# Minibinder mutants against a LysM domain-containing protein

The target is a LysM domain-containing protein from Mesonia.

Target sequence: MKSFLFNKNKGVCLFDFEQTTAESNAQAIQNMRNLLNIHKMSIHDLNLELADGILTVYGEVNCQKTKEIVILLLGNAKGIACVNDKMSLYQELTNGPANANKPSQFYEITPTDNLKKIAKRFYGDESYIDKIINANKPLLTGPTDVFSGLVIRIPN

Starting binder: NRFAGLNPVEFYRAYIEYFNEVFLESLKESGLSEAEQKRQDDEFMARKQIAHNEFAAEEERKERARQ

Co-folded model of the target and the binder:
Amino acid sequence: MKSFLFNKNKGVCLFDFEQTTAESNAQAIQNMRNLLNIHKMSIHDLNLELADGILTVYGEVNCQKTKEIVILLLGNAKGIACVNDKMSLYQELTNGPANANKPSQFYEITPTDNLKKIAKRFYGDESYIDKIINANKPLLTGPTDVFSGLVIRIPN
Amino acid sequence: NRFAGLNPVEFYRAYIEYFNEVFLESLKESGLSEAEQKRQDDEFMARKQIAHNEFAAEEERKERARQ
Repeated sequence: MKSFLFNKNKGVCLFDFEQTTAESNAQAIQNMRNLLNIHKMSIHDLNLELADGILTVYGEVNCQKTKEIVILLLGNAKGIACVNDKMSLYQELTNGPANANKPSQFYEITPTDNLKKIAKRFYGDESYIDKIINANKPLLTGPTDVFSGLVIRIPN
Repeated sequence: NRFAGLNPVEFYRAYIEYFNEVFLESLKESGLSEAEQKRQDDEFMARKQIAHNEFAAEEERKERARQ
């Protein structure tokens, strides 16, 4: 199990975190399922457990990128402080880059960040902004799609 | 619960509107002028509307195929 930290005070409010009843948790879980559906995330045998701002995610996904995007889509919901990853990957042979299945670094956006500054910080060159955008689709759709407190993945 | 009873297309629109509220709050903290904030928000919403429209069109195609 691997844990990922998120900013519970930022993000889209998918549930009423002032009330932690079984009914409010069930509604939050359904909204999270709907969120993954609208972004066409392919996850087999998806199961979500939510308690005290800690979300645990079970299921099977086809690659490490999909796993990380699922974590980011759900973890950036307001009220989520931590995502525990219990997903597994299909074993598949690919002709892609050797590091395609290596975990990416997650980074929380600060108030003074923009994607150009982040690209320069991690790659030494602002021209890498598209690499970051593409690695975070569908969470990001363009160069200005970030806000303070959003967590994104920094691709290798 | 703003998402109660929504079909997938309605859910997506509600999600985009919520996301925009968070985005606008962050823009107000950015130090950008009000004009630049509006320009970036307009650009952001235009991109999200395109994604929503593509999703809605696909949902309509799925419904027609079922009939």

All structures and binding outcomes here are computed predictions, and none has been checked by experiment.

## Mutant 1

Would the starting binder, our first parent, bind better or worse after Y15H/E29L?

Prediction: Far worse, so the parent stays. In its first helix, Tyr15 rests against the target's Val12, Leu35, Ile38 and His39, while Glu29 only grazes target Lys10. The mutant cannot be placed reliably, so its contacts are unknown. A smaller, more polar histidine probably suits that largely hydrophobic patch poorly, although the two mutations are not separated here.

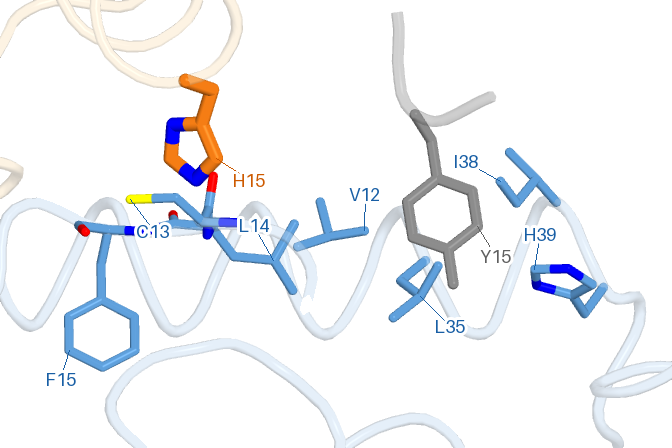
Y15H laid onto the parent's pose, with the old side chain gray, the new one orange, and target Val12, Cys13, Leu14, Phe15, Leu35, Ile38 and His39 blue. Only one of the repeated predictions is pictured each time, with dashes for its possible hydrogen bonds; the text counts only contacts that most of the models share.

## Mutant 2

Good or bad for binding: Q40Y?

Prediction: Good, and this mutant becomes the parent. Gln40, in the binder's second helix, hardly reaches target Thr144, whereas tyrosine lies against it. The broad ring plausibly covers this loop residue better than a flexible amide does. Elsewhere, binder Glu58 gains a salt bridge to target Lys40.

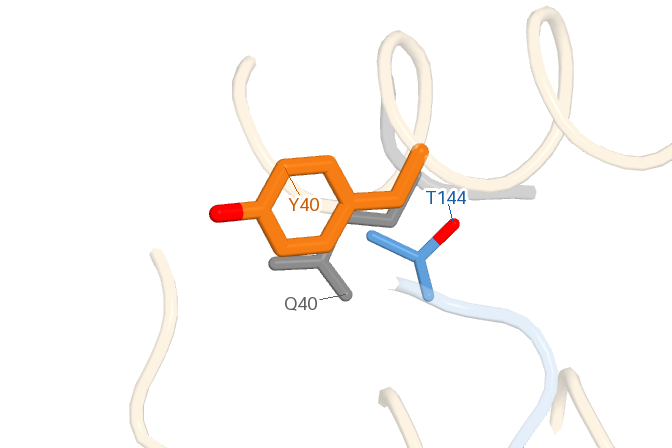
Q40Y beside target Thr144.

## Mutant 3

Might Y18A/F19Q be expected to bind the target more poorly?

Prediction: No; it should bind better, and both mutations carry forward. In the first helix, Ala18 skims target Val12 and Cys13 as tyrosine did, and Gln19 keeps phenylalanine's contact with target Val12 but gives up Phe147. Binder Val22 gains packing against target Val12, and binder Lys48 a hydrogen bond to target Thr141, while binder Ser26 loses its hold on target Phe147 and Ser148. This mixed exchange does not clearly explain the improvement.

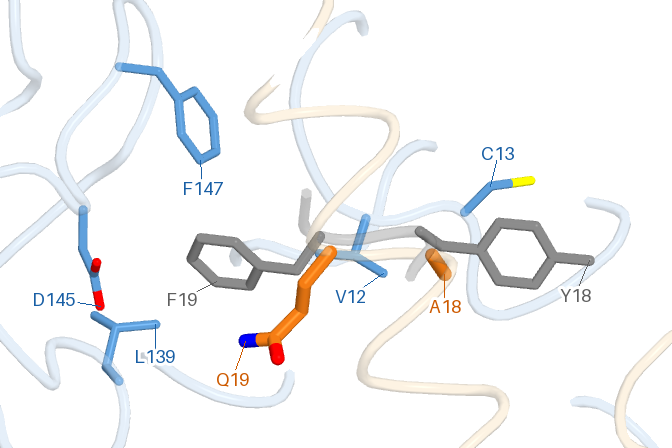
Y18A/F19Q with target Val12, Cys13, Leu139, Asp145 and Phe147.

## Mutant 4

Is V22W expected to keep, gain or lose binding to the target?

Prediction: Likely to gain binding, making it the new parent. Val22 in the first helix meets only target Val12 and Phe147. Tryptophan keeps both and extends to Lys10, Gly11, Asn76, Gly149 and Leu150, so its large ring probably helps by spanning several target segments.

Binder Phe23 shifts from target Thr144 to Phe147, and binder Ser26 regains Phe147 and its hydrogen bond to the target's Ser148 backbone. Binder Lys48 loses its links to target Thr141 and Asp145.

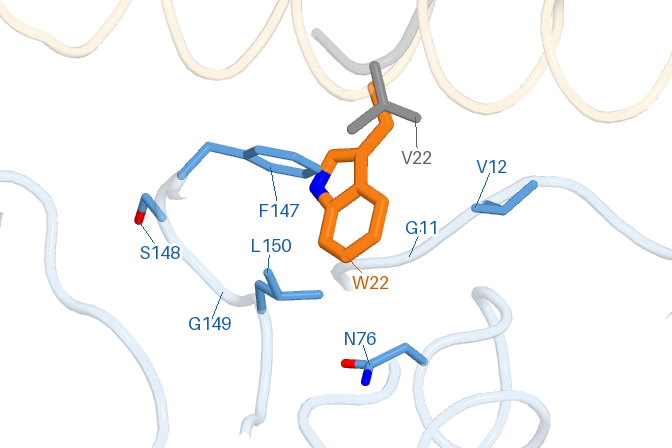
V22W among target Gly11, Val12, Asn76, Phe147, Ser148, Gly149 and Leu150.

## Mutant 5

Is W22V/K62W predicted to bind the target more strongly?

Prediction: No, it appears to bind more weakly, and is set aside. Valine shrinks the reach of binder position 22 to target Val12 and Phe147, and the accompanying shifts at binder Phe23, Ser26 and Lys48 reverse. In the second helix, Trp62 removes a positive charge near target Lys40 but finds no lasting contact. Since V22W alone is favorable, undoing it is the likely cause.

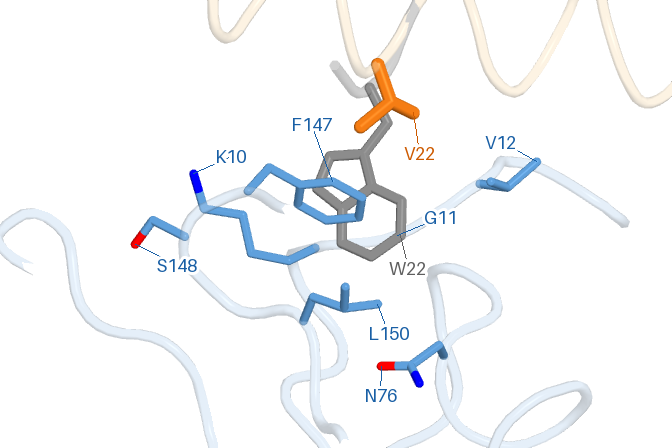
W22V with target Lys10, Gly11, Val12, Asn76, Phe147, Ser148 and Leu150.

## Mutant 6

Does F11T/F55Y give this binder better affinity than the parent has?

Prediction: No, far poorer predicted affinity, so neither mutation is kept. Phe11 in the first helix covers Asn31, Asn34, Leu35 and Ile38 along a target helix; threonine reaches only Asn34. Phe55 in the second helix leans on target Ile38 and Lys40, but tyrosine merely brushes Ile38. Binder Phe44 and Arg47 also lose packing against target Asp145 and Gly142, respectively. Both mutations reduce hydrophobic cover around target Ile38, and either could contribute.

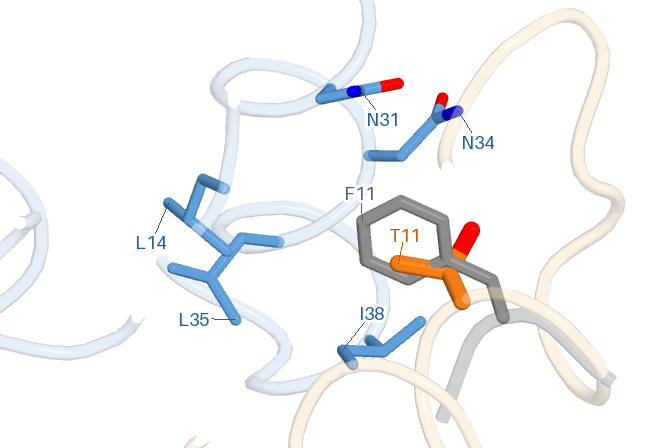
F11T facing target Leu14, Asn31, Asn34, Leu35 and Ile38.

## Mutant 7

Would the binder bind better or worse after E59W?

Prediction: Neither, it should be similar, and the parent stays. Glu59, late in the second helix, forms a salt bridge with target Lys40, while tryptophan makes no stable contact. The bridge seems dispensable, perhaps because binder Glu58 pairs with the same lysine.

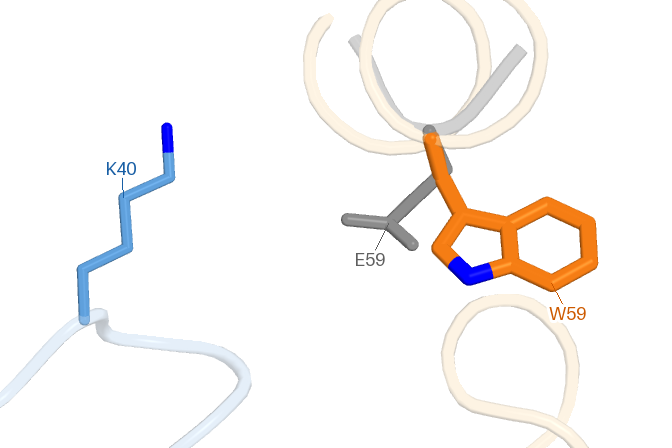
E59W near target Lys40.

## Mutant 8

Good or bad for binding: F11W/E43D?

Prediction: Neither good nor bad, so the parent is unchanged. Binder Trp11 retains phenylalanine's partners, adds target Leu14 and hydrogen-bonds to target Asn31. In the second helix, Asp43 turns glutamate's glancing contact with target Thr144 into a hydrogen bond. Binder Tyr15, however, loses target Ile38. Position 11 apparently accepts a larger aromatic ring, though the pair brings no net benefit.

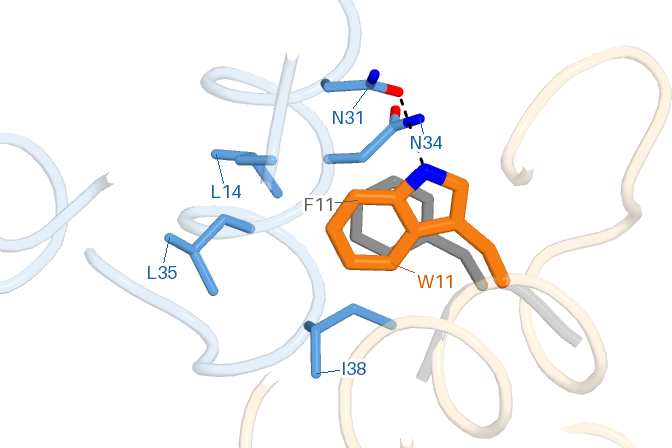
F11W against target Leu14, Asn31, Asn34, Leu35 and Ile38.

## Mutant 9

Might E29L/K48R be expected to bind the target more poorly?

Prediction: No; binding should be similar, and the parent remains. Leucine removes the salt bridge that binder Glu29 now makes with target Lys10. In the second helix, Lys48 only skirts target Pro138, Leu139 and Thr141, whereas arginine hydrogen-bonds to the Leu139 backbone and Thr141 and pairs with target Asp145. Loss and gain may cancel, or both may be small. The tolerance of E29L here points toward Y15H as the trouble in mutant 1.

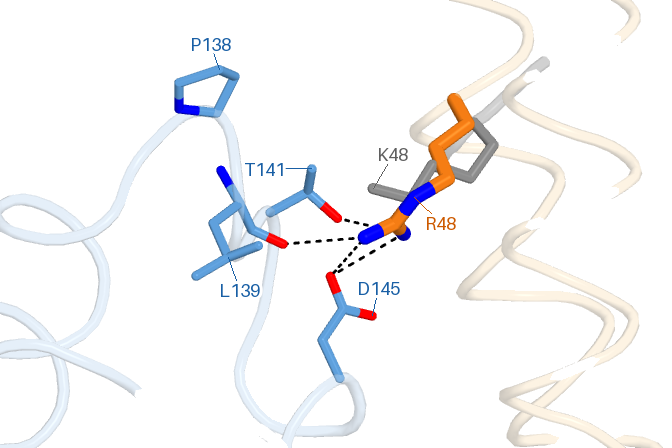
K48R beside target Pro138, Leu139, Thr141 and Asp145.

## Mutant 10

Should we expect E58N/E59Q to keep, gain or lose binding?

Prediction: Likely to keep it, without displacing the parent. Both binder glutamates form salt bridges with target Lys40, and neither neutral amide holds on to the target. Even together the bridges seem to matter little, as is common for charge pairs that compete with water.

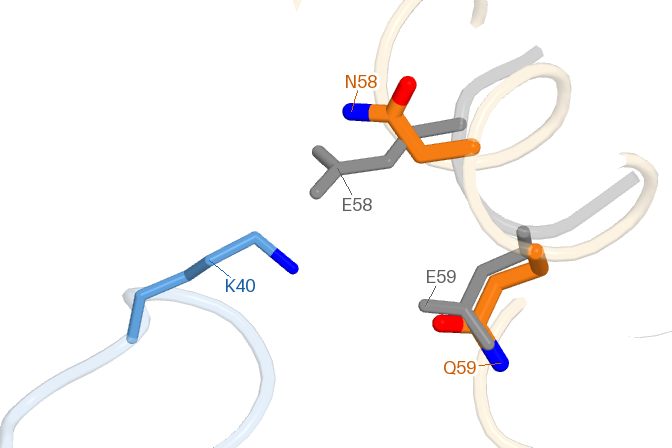
E58N/E59Q near target Lys40.

## Mutant 11

Is E43N predicted to bind the target more strongly?

Prediction: No, it appears comparable, and is not adopted. Glutamate and asparagine at binder position 43 both make only slight contact with target Thr144, so shortening the side chain and removing its charge probably disturbs little.

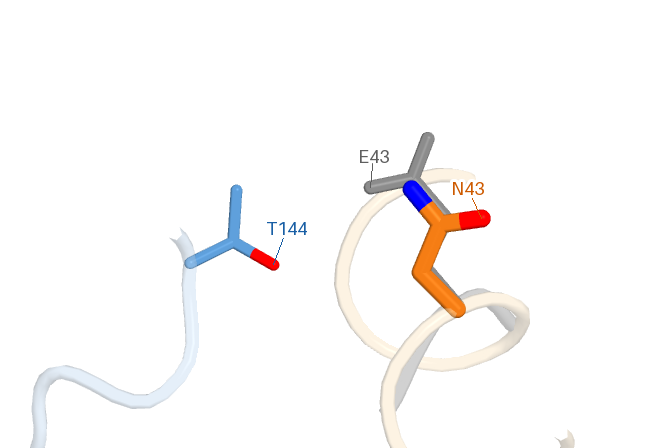
E43N beside target Thr144.

## Mutant 12

Does E43K give better affinity for the target than the parent has?

Prediction: No, about equal affinity is expected, and the parent stays. Lysine grazes target Thr144 just as glutamate does. Tolerance of a reversed charge suggests that binder position 43 has no important electrostatic role.

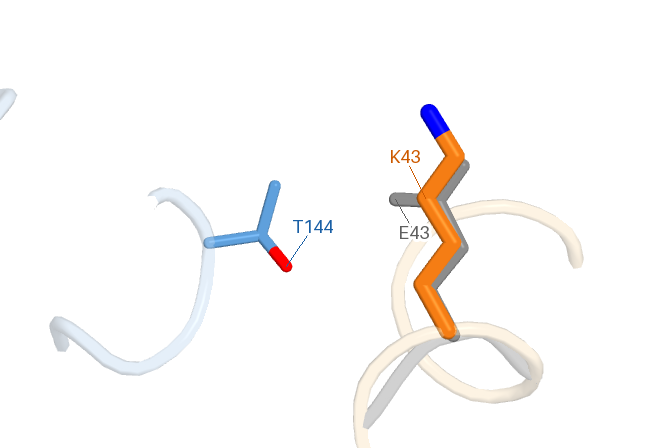
E43K beside target Thr144.

## Mutant 13

Would the binder bind better or worse after W22K?

Prediction: Far worse, apparently, so tryptophan stays. Binder Lys22 still lies against target Gly11, Val12 and Phe147, but loses Asn76, Gly149 and Leu150 and brings a positive charge close to target Lys10. Binder Phe23 also loses target Phe147, and binder Ser26 its hydrogen bond. New contacts from binder Tyr15 and Lys48 do not compensate. Charge repulsion probably compounds the loss of the ring.

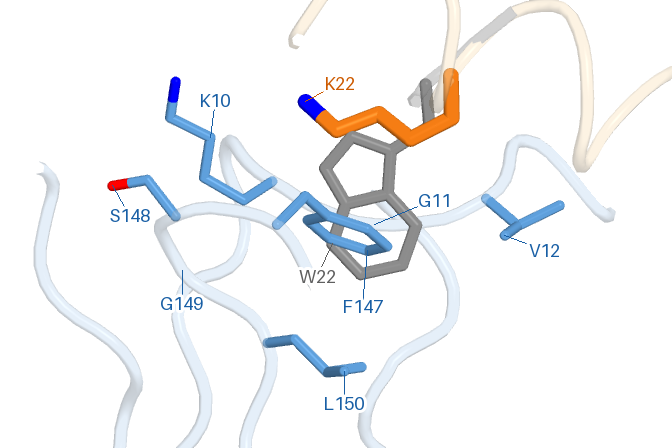
W22K among target Lys10, Gly11, Val12, Phe147, Ser148, Gly149 and Leu150.

## Mutant 14

Good or bad for binding: A18S/F44R?

Prediction: Bad, and both mutations are dropped. Binder Ser18 hydrogen-bonds to the backbone of target Cys13, a residue alanine scarcely meets. Phe44 in the second helix rests on target Asp145 and Phe147; arginine keeps Phe147 and forms a salt bridge with Asp145. Binder Asn1 also gains a hydrogen bond to target Asn31. These contacts alone do not explain the decline. Stripping water from either new polar group may cost more than its bond repays.

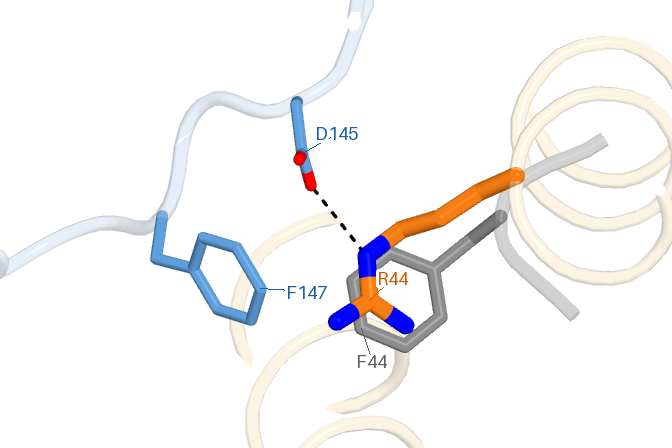
F44R with target Asp145 and Phe147.

## Mutant 15

Might E43D alone be expected to bind the target more poorly?

Prediction: No; binding should be similar, leaving the parent in place. Aspartate hydrogen-bonds to target Thr144, which glutamate only brushes, while binder Phe44 loses contact with target Asp145. As with asparagine and lysine, the choice at position 43 seems to make little difference.

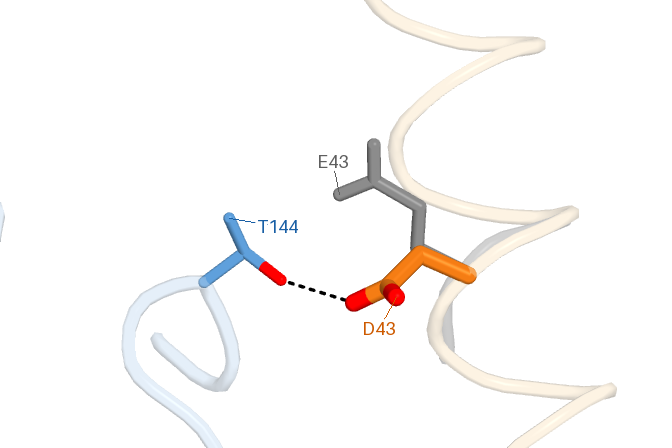
E43D beside target Thr144.

## Mutant 16

Is W22A expected to keep, gain or lose binding?

Prediction: Likely to lose binding, so it is not kept. Tryptophan's broad footprint dwindles to faint contact with target Gly11, Val12 and Phe147. Binder Tyr15 picks up target Leu14 and binder Lys48 pairs with target Asp145, without making up the difference. The setback is milder than with lysine, consistent with losing the ring but adding no repulsion.

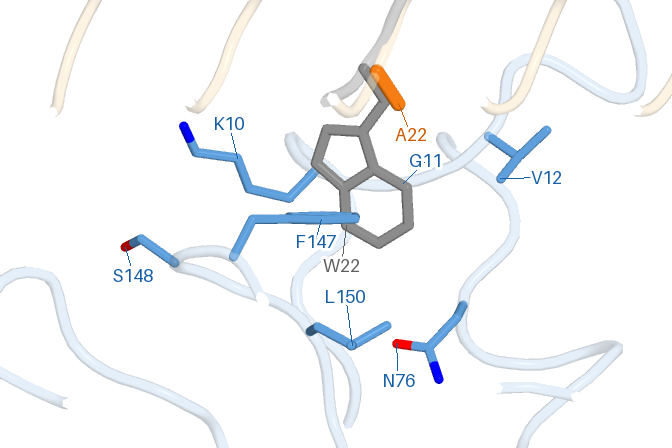
W22A with target Lys10, Gly11, Val12, Asn76, Phe147, Ser148 and Leu150.

## Mutant 17

Is P8I predicted to bind the target more strongly?

Prediction: No, it appears comparable, and the parent stands. Pro8, early in the first helix, hardly meets target Ile38, while isoleucine settles against target Asn34, Asn37 and Ile38. The added packing may be too peripheral to matter, or may be offset by losing proline's rigidity.

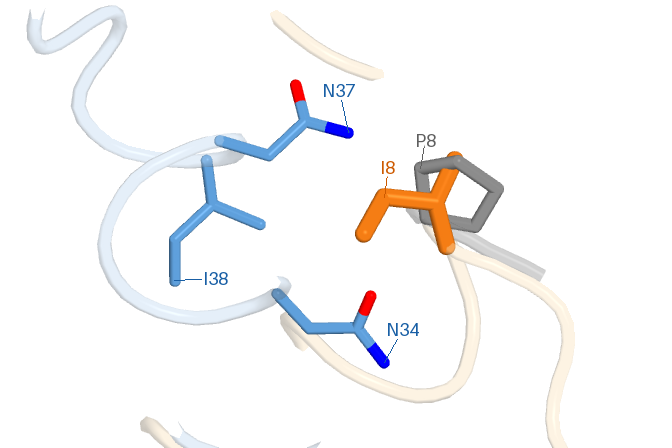
P8I facing target Asn34, Asn37 and Ile38.

## Mutant 18

Does F44P give this binder better affinity than the parent has?

Prediction: No, far poorer affinity is expected, so phenylalanine stays. Its packing against target Asp145 and Phe147 gives way to marginal contact with Thr144 and Asp145, although binder Lys48 gains a salt bridge to the latter. Proline also lacks the backbone hydrogen that helical bonding needs, so it may distort the second helix as well as removing an aromatic contact.

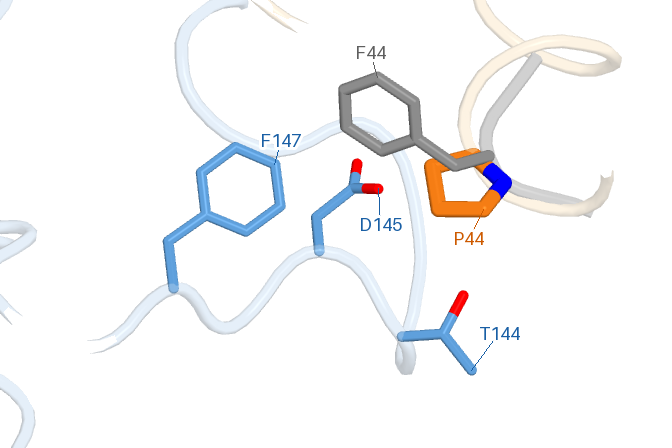
F44P near target Thr144, Asp145 and Phe147.

## Mutant 19

Would the binder bind better or worse after F55V?

Prediction: Worse, apparently, and the parent is retained. Valine keeps phenylalanine's contact with target Ile38 but no longer reaches Lys40. Binder Phe11 and Tyr15 both lose Ile38, while binder Asn1 gains a hydrogen bond to target Gln27. The ring at position 55 may help organize the aromatic cluster around that isoleucine.

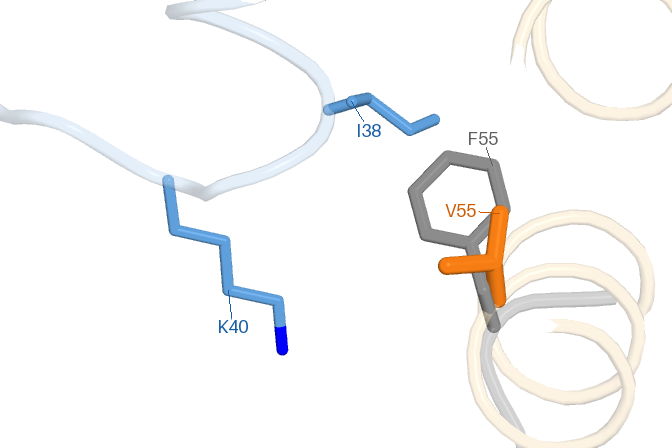
F55V beside target Ile38 and Lys40.

## What does this target want from a binder?

The best design overall is mutant 4, which carries Y18A/F19Q/V22W/Q40Y. It has a confidently modelled interface and is predicted to bind far better than the starting binder.

Final sequence: NRFAGLNPVEFYRAYIEAQNEWFLESLKESGLSEAEQKRYDDEFMARKQIAHNEFAAEEERKERARQ

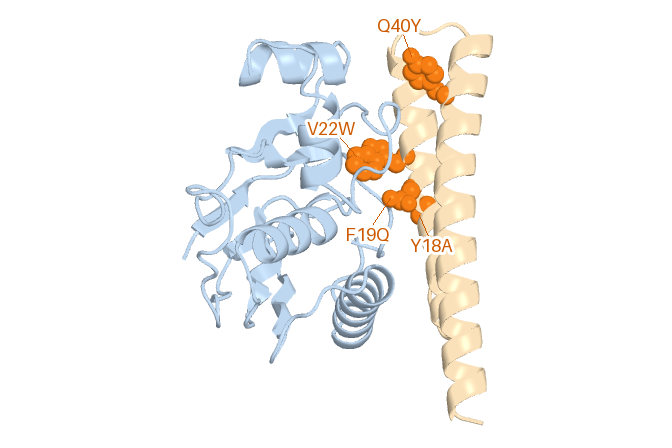
The whole final complex, with the target pale blue, the binder pale orange and the side chains of Y18A/F19Q/V22W/Q40Y as orange spheres.

The predictions favor aromatic cover over two regions. Along the target helix from Asn31 to His39, binder Phe11, Tyr12, Tyr15 and Phe55 gather around Ile38, with tryptophan apparently tolerated at position 11. On the target loops around Val12 and Phe147, the clearest preference is for tryptophan at binder position 22, supported by Phe23 and Phe44. Binder Tyr40 is favored over glutamine beside target Thr144, and Ala18 and Gln19 are favored as a pair. Binder Ser26 and Arg47 supply polar contacts, though neither is tested by mutation.

Binder positions 8, 43, 58 and 59 look permissive, and extra hydrogen bonds or salt bridges bring no dependable predicted gain. The predictions argue against small or positively charged residues at 22, proline at 44 and valine at 55. Less certainly, since the evidence comes from double mutants, they also disfavor replacing the rings at 11, 15 and 44 with more polar side chains.